The starting design was a 122-residue nanobody (VHH) that could not be placed with confidence on its target, the Arf-GAP domain of Xenopus laevis Arf-GAP with GTPase, ANK repeat and PH domain-containing protein 1. All structures and binding effects described here were computed, not measured.

Target sequence: ALALQSIRNLPGNSHCVDCDAQSPDWASLNLGALMCIECSGIHRNLGTHLSRVRSLDLDDWPPELIKVMSAIGNELANSVWEGSSQGHVKPCSESPREEKERWIRAKYEQRLFLSPLPCRD

Starting nanobody sequence: QLQLVESGGGLVQAGGSLRLSCTASGFPIIMGWFRQGPGKEREFVASILVRVDLTYYADSVKGRFTISRDNAKNTLYLQMNSLKSEDTAVYYCATPVILLFPLRLPKEYNYWGKGTRVTVSS

A model of the two together, with the target as the first chain:
Amino acid sequence: ALALQSIRNLPGNSHCVDCDAQSPDWASLNLGALMCIECSGIHRNLGTHLSRVRSLDLDDWPPELIKVMSAIGNELANSVWEGSSQGHVKPCSESPREEKERWIRAKYEQRLFLSPLPCRD
Amino acid sequence: QLQLVESGGGLVQAGGSLRLSCTASGFPIIMGWFRQGPGKEREFVASILVRVDLTYYADSVKGRFTISRDNAKNTLYLQMNSLKSEDTAVYYCATPVILLFPLRLPKEYNYWGKGTRVTVSS
């Protein structure tokens, strides 16, 4: 649908929020972010309180979910969630699953990379 | 550092209206209003996902209170109508560091204003 294409076109949404794989097809409805299929599998293990995963390929999206995805996107999400790497190295699309899982758990479960919400400087 | 400043509190008669304001020194994505009545725990009033005006209200204020945002002024509002004595409280503006919506618990919010007092007289 046109609304889902608008989500794909948001800043940062051309690449997976966690590993930069191109053309991510999976959404985290809580985070407002897009991710590749492998990272989406890891997100399923975090629990729905942190990440509720949904495929962009589904034909019928409730409007309220579209609003969340439209309000955030990968660029904004990572401005908060990846504020400082704390010496960790972000995985790439070709990284082993274990490296992606360590990064994803550090990022969302341990909240190691958070920056403060934007403030006036 | 993100700072939040509430204003607009005061004394108002039951049935009256009052509009609270909150200015932020940054650009919060999620903002909320909470309140704490005398001898009570801080409780959720309303929240907004700013960019798309997606709002969520506590049942006790639905239909009477409206949360809104003026993005040009970077100001959050709480319009309070049909005020009751039970609405007497210190009202706090708050924002979380995490991007999950909706967030309804005080522990989920990290930055808080100092509050503005609302007293509803009979």

Residues were numbered sequentially along each chain, not by an antibody scheme. Each variant was built on, and compared with, the best design so far, termed the incumbent.

## Variant 1: L99P

L99P placed a proline in the binder's third complementarity-determining region (CDR3), where Leu99 had no assignable contacts. Predicted binding was unchanged, and the starting design remained the incumbent. Proline restricts the backbone and removes its amide hydrogen, but with neither design reliably docked, the result said little about this position.

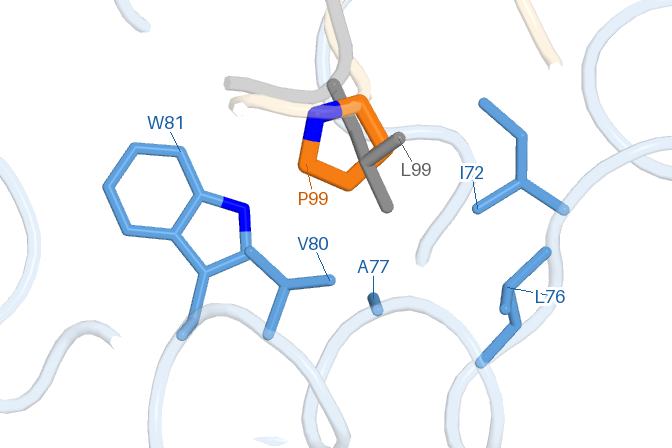
L99P with target Ile72, Leu76, Val80 and Trp81, showing the old side chain in gray, the new one in orange and target residues in blue. In every panel, a dashed line is a polar contact in that particular model; the text goes by what most predictions agree on, which may be fewer bonds.

## Variant 2: G26V, I29Y, R51V

G26V and I29Y added bulk to CDR1, while R51V removed a positive charge from CDR2. The original residues had no defined partners. The variant probably underperformed in silico and was dropped. Its placement was also uncertain, so no contact explained the difference.

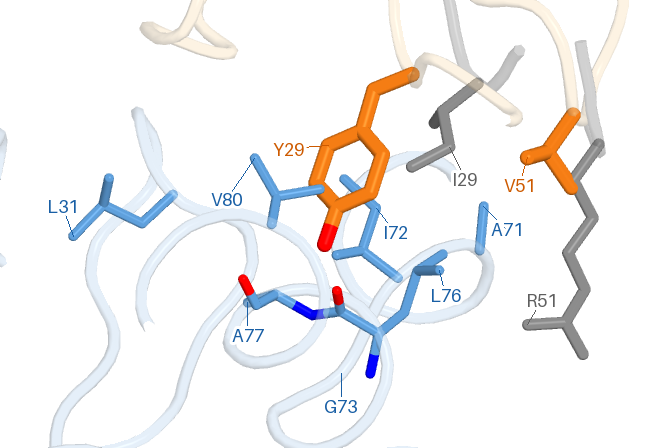
I29Y and R51V, with target residues including Ala71, Ile72, Leu76 and Val80.

## Variant 3: I98F

I98F exchanged a branched CDR3 side chain, whose contacts were unknown, for an aromatic ring. Predicted binding stayed about the same, and the mutation was not kept. The added hydrophobic surface did not settle the nanobody on a site.

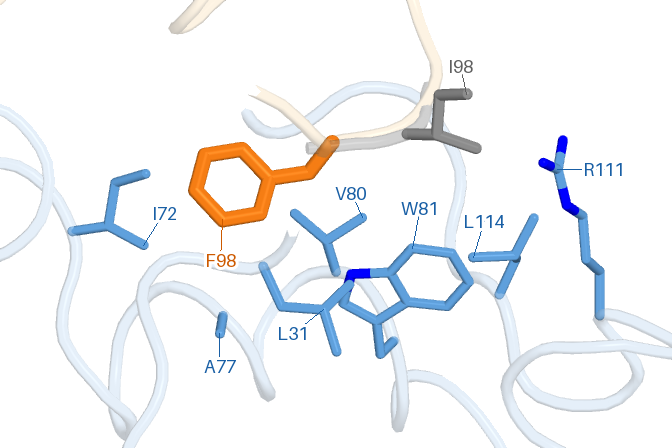
I98F, with target residues including Val80, Trp81, Arg111 and Leu114.

## Variant 4: L49V

L49V shortened a hydrophobic side chain near the start of CDR2 that had no established target partner. Predicted binding was probably weaker, so the binder kept Leu49. The complex remained too uncertain to suggest a cause.

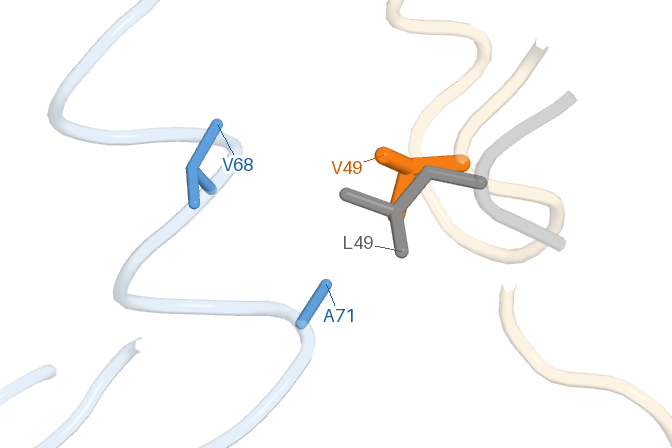
L49V, with target Val68 and Ala71.

## Variant 5: I98L, R104P

Within CDR3, I98L moved a side-chain branch point and R104P replaced a flexible, charged residue with a rigid one. Neither original residue could be assigned contacts. The pair probably weakened predicted binding and was discarded. No dependable orientation emerged, and the two effects could not be separated.

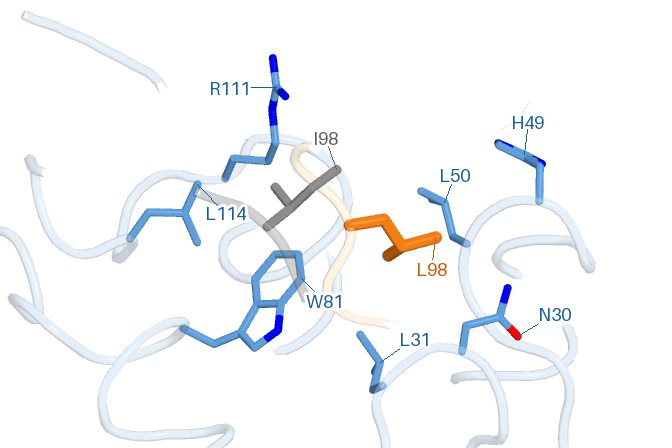
I98L, with target residues including Leu31, Trp81, Arg111 and Leu114.

## Variant 6: F101S, Y111L

F101S and Y111L removed aromatic rings from the middle and end of CDR3, both without known partners. The modelled interface probably deteriorated, and the incumbent stood. Docking remained ambiguous and offered no structural explanation.

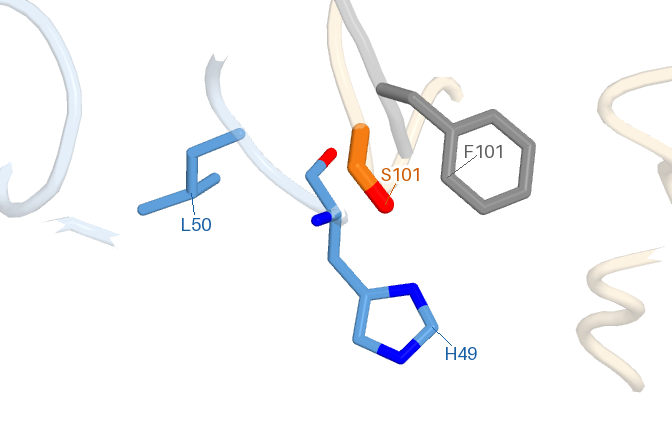
F101S, with target His49 and Leu50 and the old binder superimposed on the new pose.

## Variant 7: N110V

N110V replaced a polar amide late in CDR3, of undetermined contacts, with a small hydrophobic group. The variant performed much like the incumbent in silico and was not adopted. Its position on the target was still unresolved.

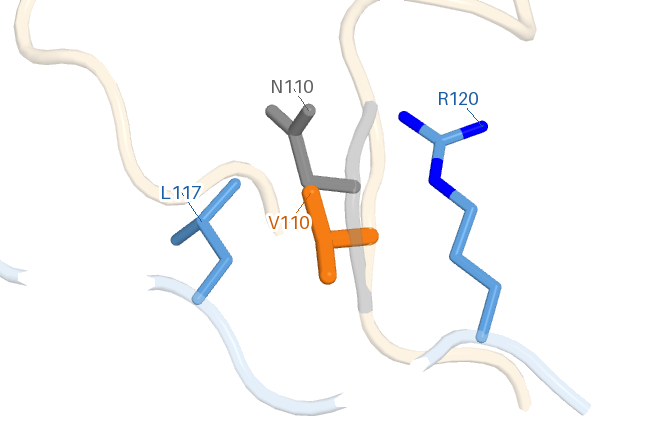
N110V, with target Leu117 and Arg120.

## Variant 8: R51M, Y111K

R51M removed a positive charge from CDR2, and Y111K introduced one at the end of CDR3. What the original residues touched was unknown. Predicted binding was probably reduced, and neither mutation was retained. Without a reliable complex, the apparent loss could not be traced to either site.

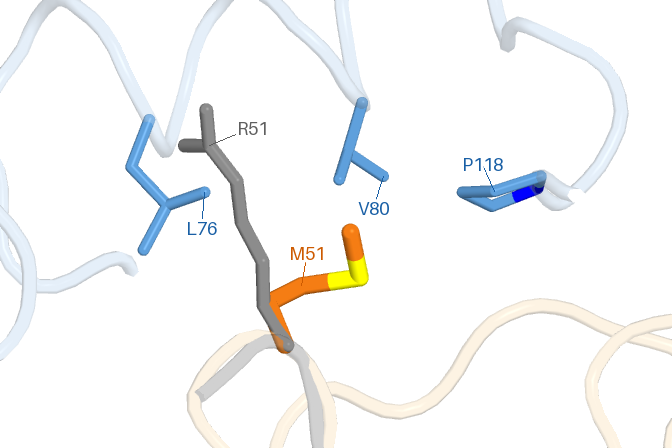
R51M, with target Leu76, Val80 and Pro118 and the old binder superimposed on the new pose.

## Variant 9: P28L, I29H, I98V

P28L and I29H altered adjacent CDR1 residues, and I98V trimmed one carbon from a CDR3 side chain. None of the three had defined contacts beforehand. The modelled interface improved greatly, and this variant became the incumbent.

The nanobody now adopted a well-defined orientation. Its Val98 nestled against target Trp81, Arg111 and Leu114, and its His29 rested on target Leu76, while binder Leu28 made no lasting contact. The compact valine may have fitted beside the tryptophan better than isoleucine, leucine or phenylalanine, and losing the proline may have let CDR1 rearrange. Because the mutations arrived together, none could be credited alone.

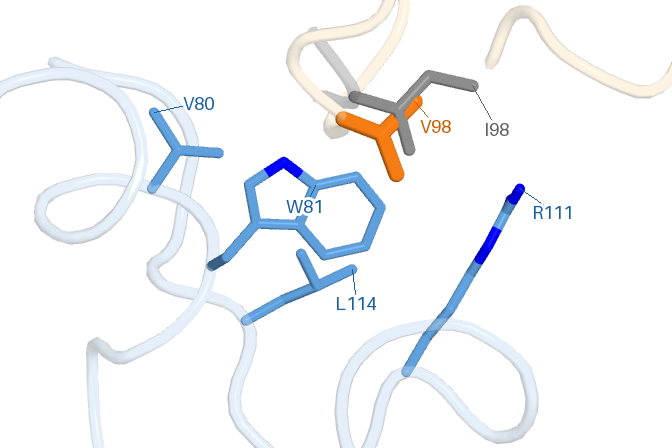
I98V, with target Val80, Trp81, Arg111 and Leu114.

## Variant 10: L99M

L99M put a longer, unbranched side chain in CDR3. Binder Leu99 had lain against the target's helical residues Ile72, Leu76 and Val80, with its backbone hydrogen-bonded to target Trp81. Predicted binding was essentially unchanged, and leucine stayed.

Methionine preserved all these interactions, suggesting that the hydrophobic patch accepted either shape. Elsewhere, the backbone of binder Gln1 gained a hydrogen bond to target Arg120, and binder Leu2 and Phe27 met target Pro118 and Asp121, respectively. Binder Arg51 lost a hydrogen bond to the target's Ala71 backbone, and binder Tyr111 left target Leu117. These gains and losses may have cancelled.

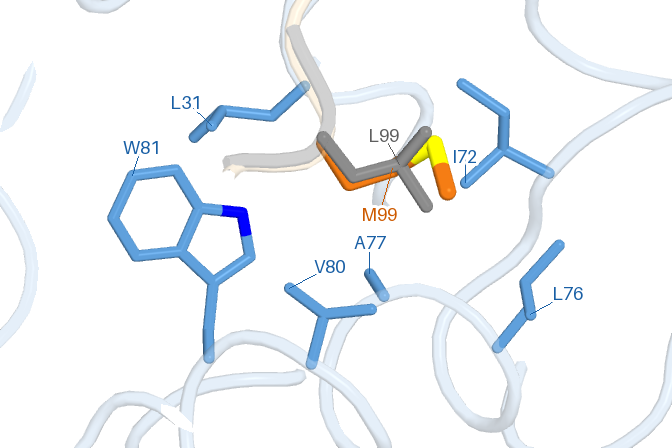
L99M, with target residues including Ile72, Leu76, Val80 and Trp81.

## Variant 11: V97R

V97R introduced a long, positively charged side chain into CDR3, where valine had only grazed target Val80, Leu114 and Leu117. The mutation was predicted to strengthen binding and was carried forward.

The new arginine lay against target Leu114 and hydrogen-bonded to the backbone of target Ser115. Its aliphatic stem and polar tip plausibly suited a loop offering both hydrophobic side chains and backbone carbonyls. The gain came despite loss of the hydrogen bond between binder Arg51 and target Ala71.

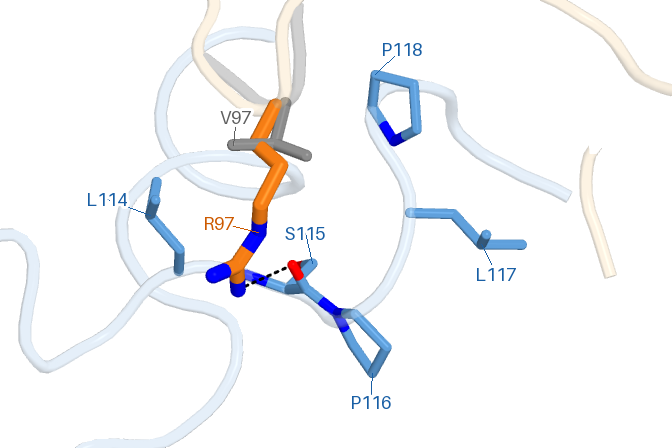
V97R, with the target segment from Leu114 to Pro118.

## Variant 12: L99I, L100M

L99I and L100M changed neighbouring CDR3 leucines. The first had contacted target Ile72, Leu76, Val80 and, through its backbone, Trp81; the second had touched target Asn30, Leu31, Leu50 and Trp81. The variant roughly matched the incumbent in silico and was set aside.

Both replacements kept the same partners. Binder Gln1 formed a main-chain hydrogen bond with target Arg120, and binder Leu2 and Leu49 reached target Cys119 and Ala71, respectively, but binder His29 lost target Leu76. The pair appeared to redistribute contacts without net benefit.

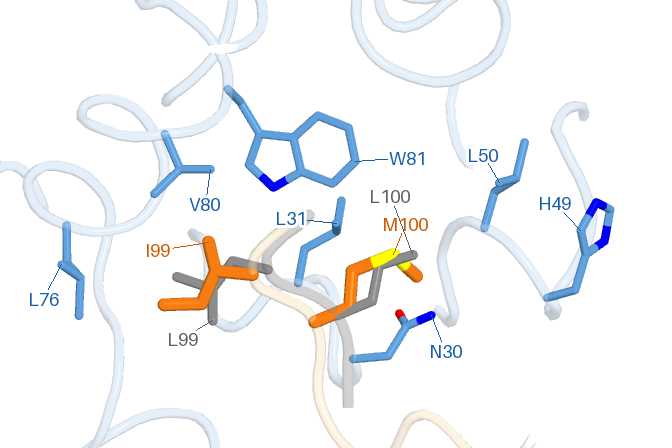
L99I and L100M, with target residues including Leu31, Leu50, Leu76 and Trp81.

## Variant 13: V50T, L100M

V50T introduced a hydroxyl at a CDR2 position with no persistent target contact. L100M replaced the CDR3 leucine that sat against target Asn30, Leu31, Leu50 and Trp81. Predicted binding was stronger, and both mutations entered the incumbent.

Binder Thr50 still lacked a steady partner, and Met100 touched the same residues as leucine had, so the contacts did not explain the gain. Flexible methionine may have fitted its site more closely, or threonine may have favored a useful CDR2 conformation. Neither was tested alone, and L100M had brought no gain alongside L99I.

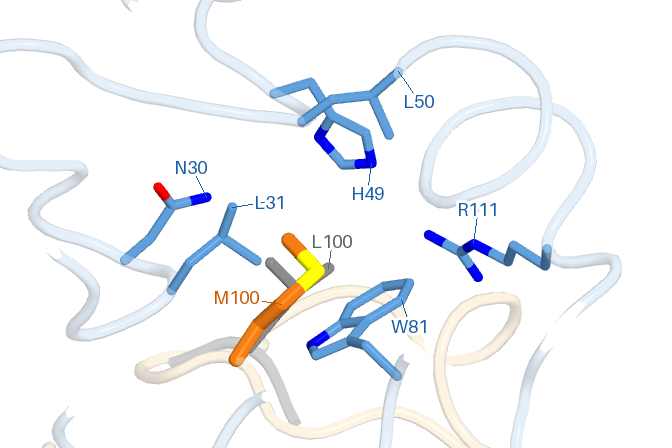
L100M, with target residues including Asn30, Leu31, Leu50 and Trp81.

## Variant 14: R51K, L99I, K107E

R51K shortened the CDR2 residue resting on target Leu76, and L99I reshaped the CDR3 residue covering target Ile72, Leu76 and Val80. K107E reversed the charge at a CDR3 position with no stable target partner. The variant underperformed in silico and was not kept.

Binder Lys51 only brushed target Ala71 and Leu76, whereas Ile99 retained the leucine's interactions and Glu107 remained unengaged. New contacts from binder Leu2 to target Cys119 and from binder Arg97 to target Leu117 evidently did not compensate. Looser packing at position 51 or an indirect effect of the charge reversal could have been responsible.

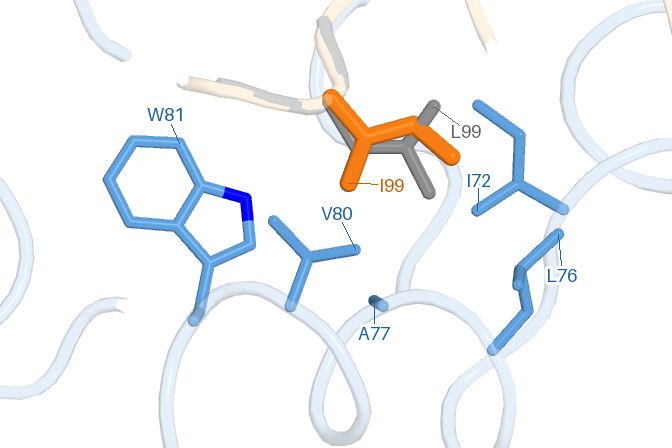
L99I, with target residues including Ile72, Leu76, Val80 and Trp81.

## Variant 15: R51K, L99I

R51K and L99I were applied with binder Lys107 intact, again replacing the arginine on target Leu76 and the leucine on the helical patch. Predicted binding was about level with that of the incumbent, which stayed in place.

Binder Lys51 had no lasting contact, and Ile99 preserved the existing interactions. Binder Leu2 gained target Leu117 and Cys119, and binder Phe101 gained target Val68. The arginine's packing therefore seemed dispensable here, and comparison with the preceding variant implicated K107E in that loss. Since position 107 had no steady partner, its effect may have been electrostatic or conformational.

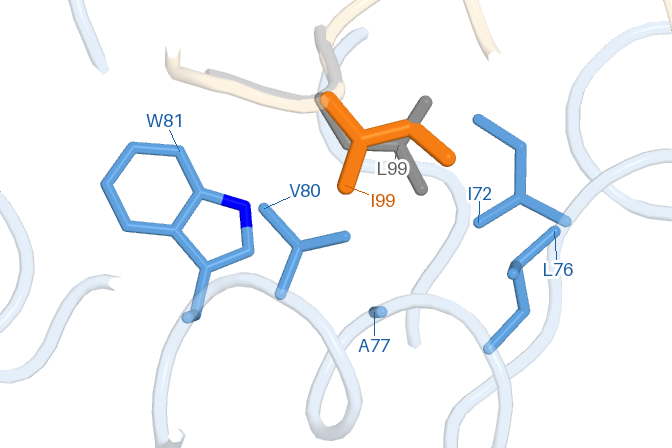
L99I, with target Ile72, Leu76, Ala77, Val80 and Trp81.

## Variant 16: R51F, L99Y

R51F and L99Y installed aromatic rings at two binder positions that had both touched target Leu76. The leucine had also contacted target Ile72 and Val80 and made the backbone hydrogen bond to Trp81. The modelled interface deteriorated sharply, and the variant was rejected.

The nanobody could no longer be placed reliably. Tyrosine may have been too bulky or polar for a patch that had accepted leucine, isoleucine and methionine, although the phenylalanine could also have contributed.

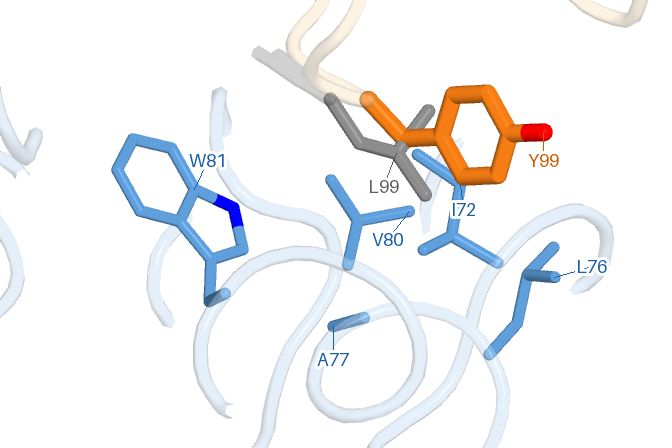
L99Y, with target residues including Ile72, Leu76, Val80 and Trp81.

## Variant 17: M100L, F101L

M100L restored leucine where methionine had touched target Asn30, Leu31, Leu50 and Trp81. F101L removed the ring from the next CDR3 residue, which shared a main-chain hydrogen bond with target Asn30. Predicted binding was reduced, and the incumbent was retained.

Binder Leu100 kept the same partners. Binder Leu101 preserved the main-chain bond, gained further backbone hydrogen bonding to target Asn30 and touched target Ile72. Binder His29 and Arg97 also reached target Val80 and Leu117, respectively. These additions did not explain the decline, which was compatible with a preference for methionine at 100, phenylalanine at 101, or both.

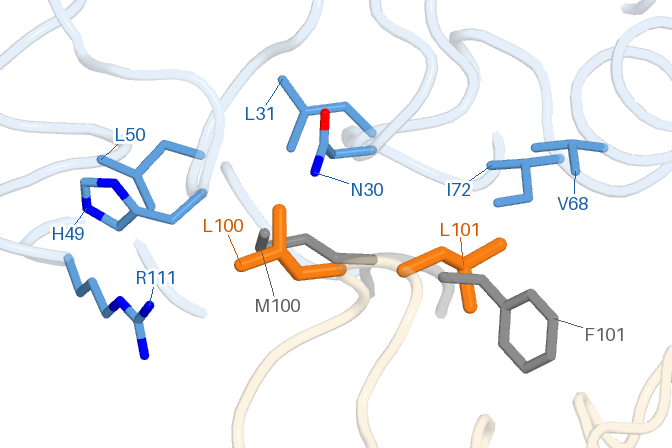
M100L and F101L, with target residues including Asn30, Leu31, Leu50 and Ile72.

## Best design and target preferences

Variant 13 was the best design overall, carrying P28L, I29H, V50T, V97R, I98V and L100M. It far outperformed the starting design in silico, and its interface was predicted with confidence.

Final nanobody sequence: QLQLVESGGGLVQAGGSLRLSCTASGFLHIMGWFRQGPGKEREFVASILTRVDLTYYADSVKGRFTISRDNAKNTLYLQMNSLKSEDTAVYYCATPRVLMFPLRLPKEYNYWGKGTRVTVSS

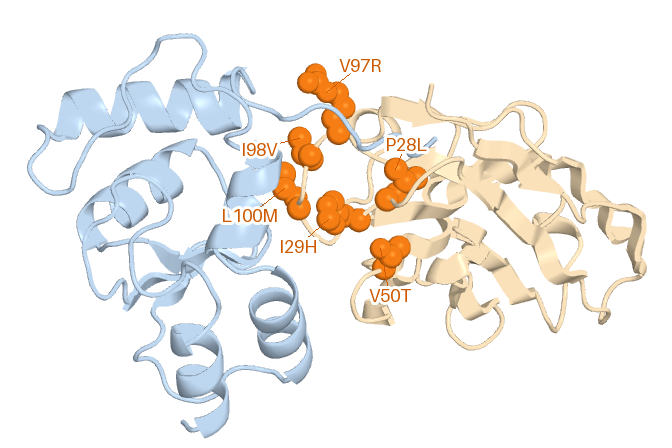
The final complex, with the target in pale blue, the binder in pale orange and side chains that differ from the start as orange spheres.

The predictions favored a largely hydrophobic interface centred on binder residues 97 to 101. Position 97 did better with long arginine than with valine against target Leu114, although the hydrogen bond to target Ser115 was not evident in the final model. Small, branched Val98 sat against target Trp81, Arg111 and Leu114, having arrived together with binder Leu28 and His29. Position 99 accepted leucine, isoleucine or methionine on target Ile72, Leu76 and Val80. Binder Met100, adopted together with Thr50, spanned target Asn30, Leu31, Leu50 and Trp81. The backbones of binder Leu99 and Phe101 tied this stretch to target Trp81 and Asn30, respectively.

Around that core, binder His29 and Arg51 covered target Leu76, and binder Tyr111 met target Leu117. Binder Leu49, Val52 and Leu54 lined the target helix bearing Lys67, Val68, Ala71 and Ile72.

The predictions disfavored aromatic rings at binder positions 51 and 99 together, leucines at both 100 and 101, and glutamate at 107 in the background tested. Extra contacts from the binder's N-terminus came with no net gain. Overall, they favored a CDR3 that presented small to medium nonpolar side chains around target Trp81 while keeping its backbone available for hydrogen bonding.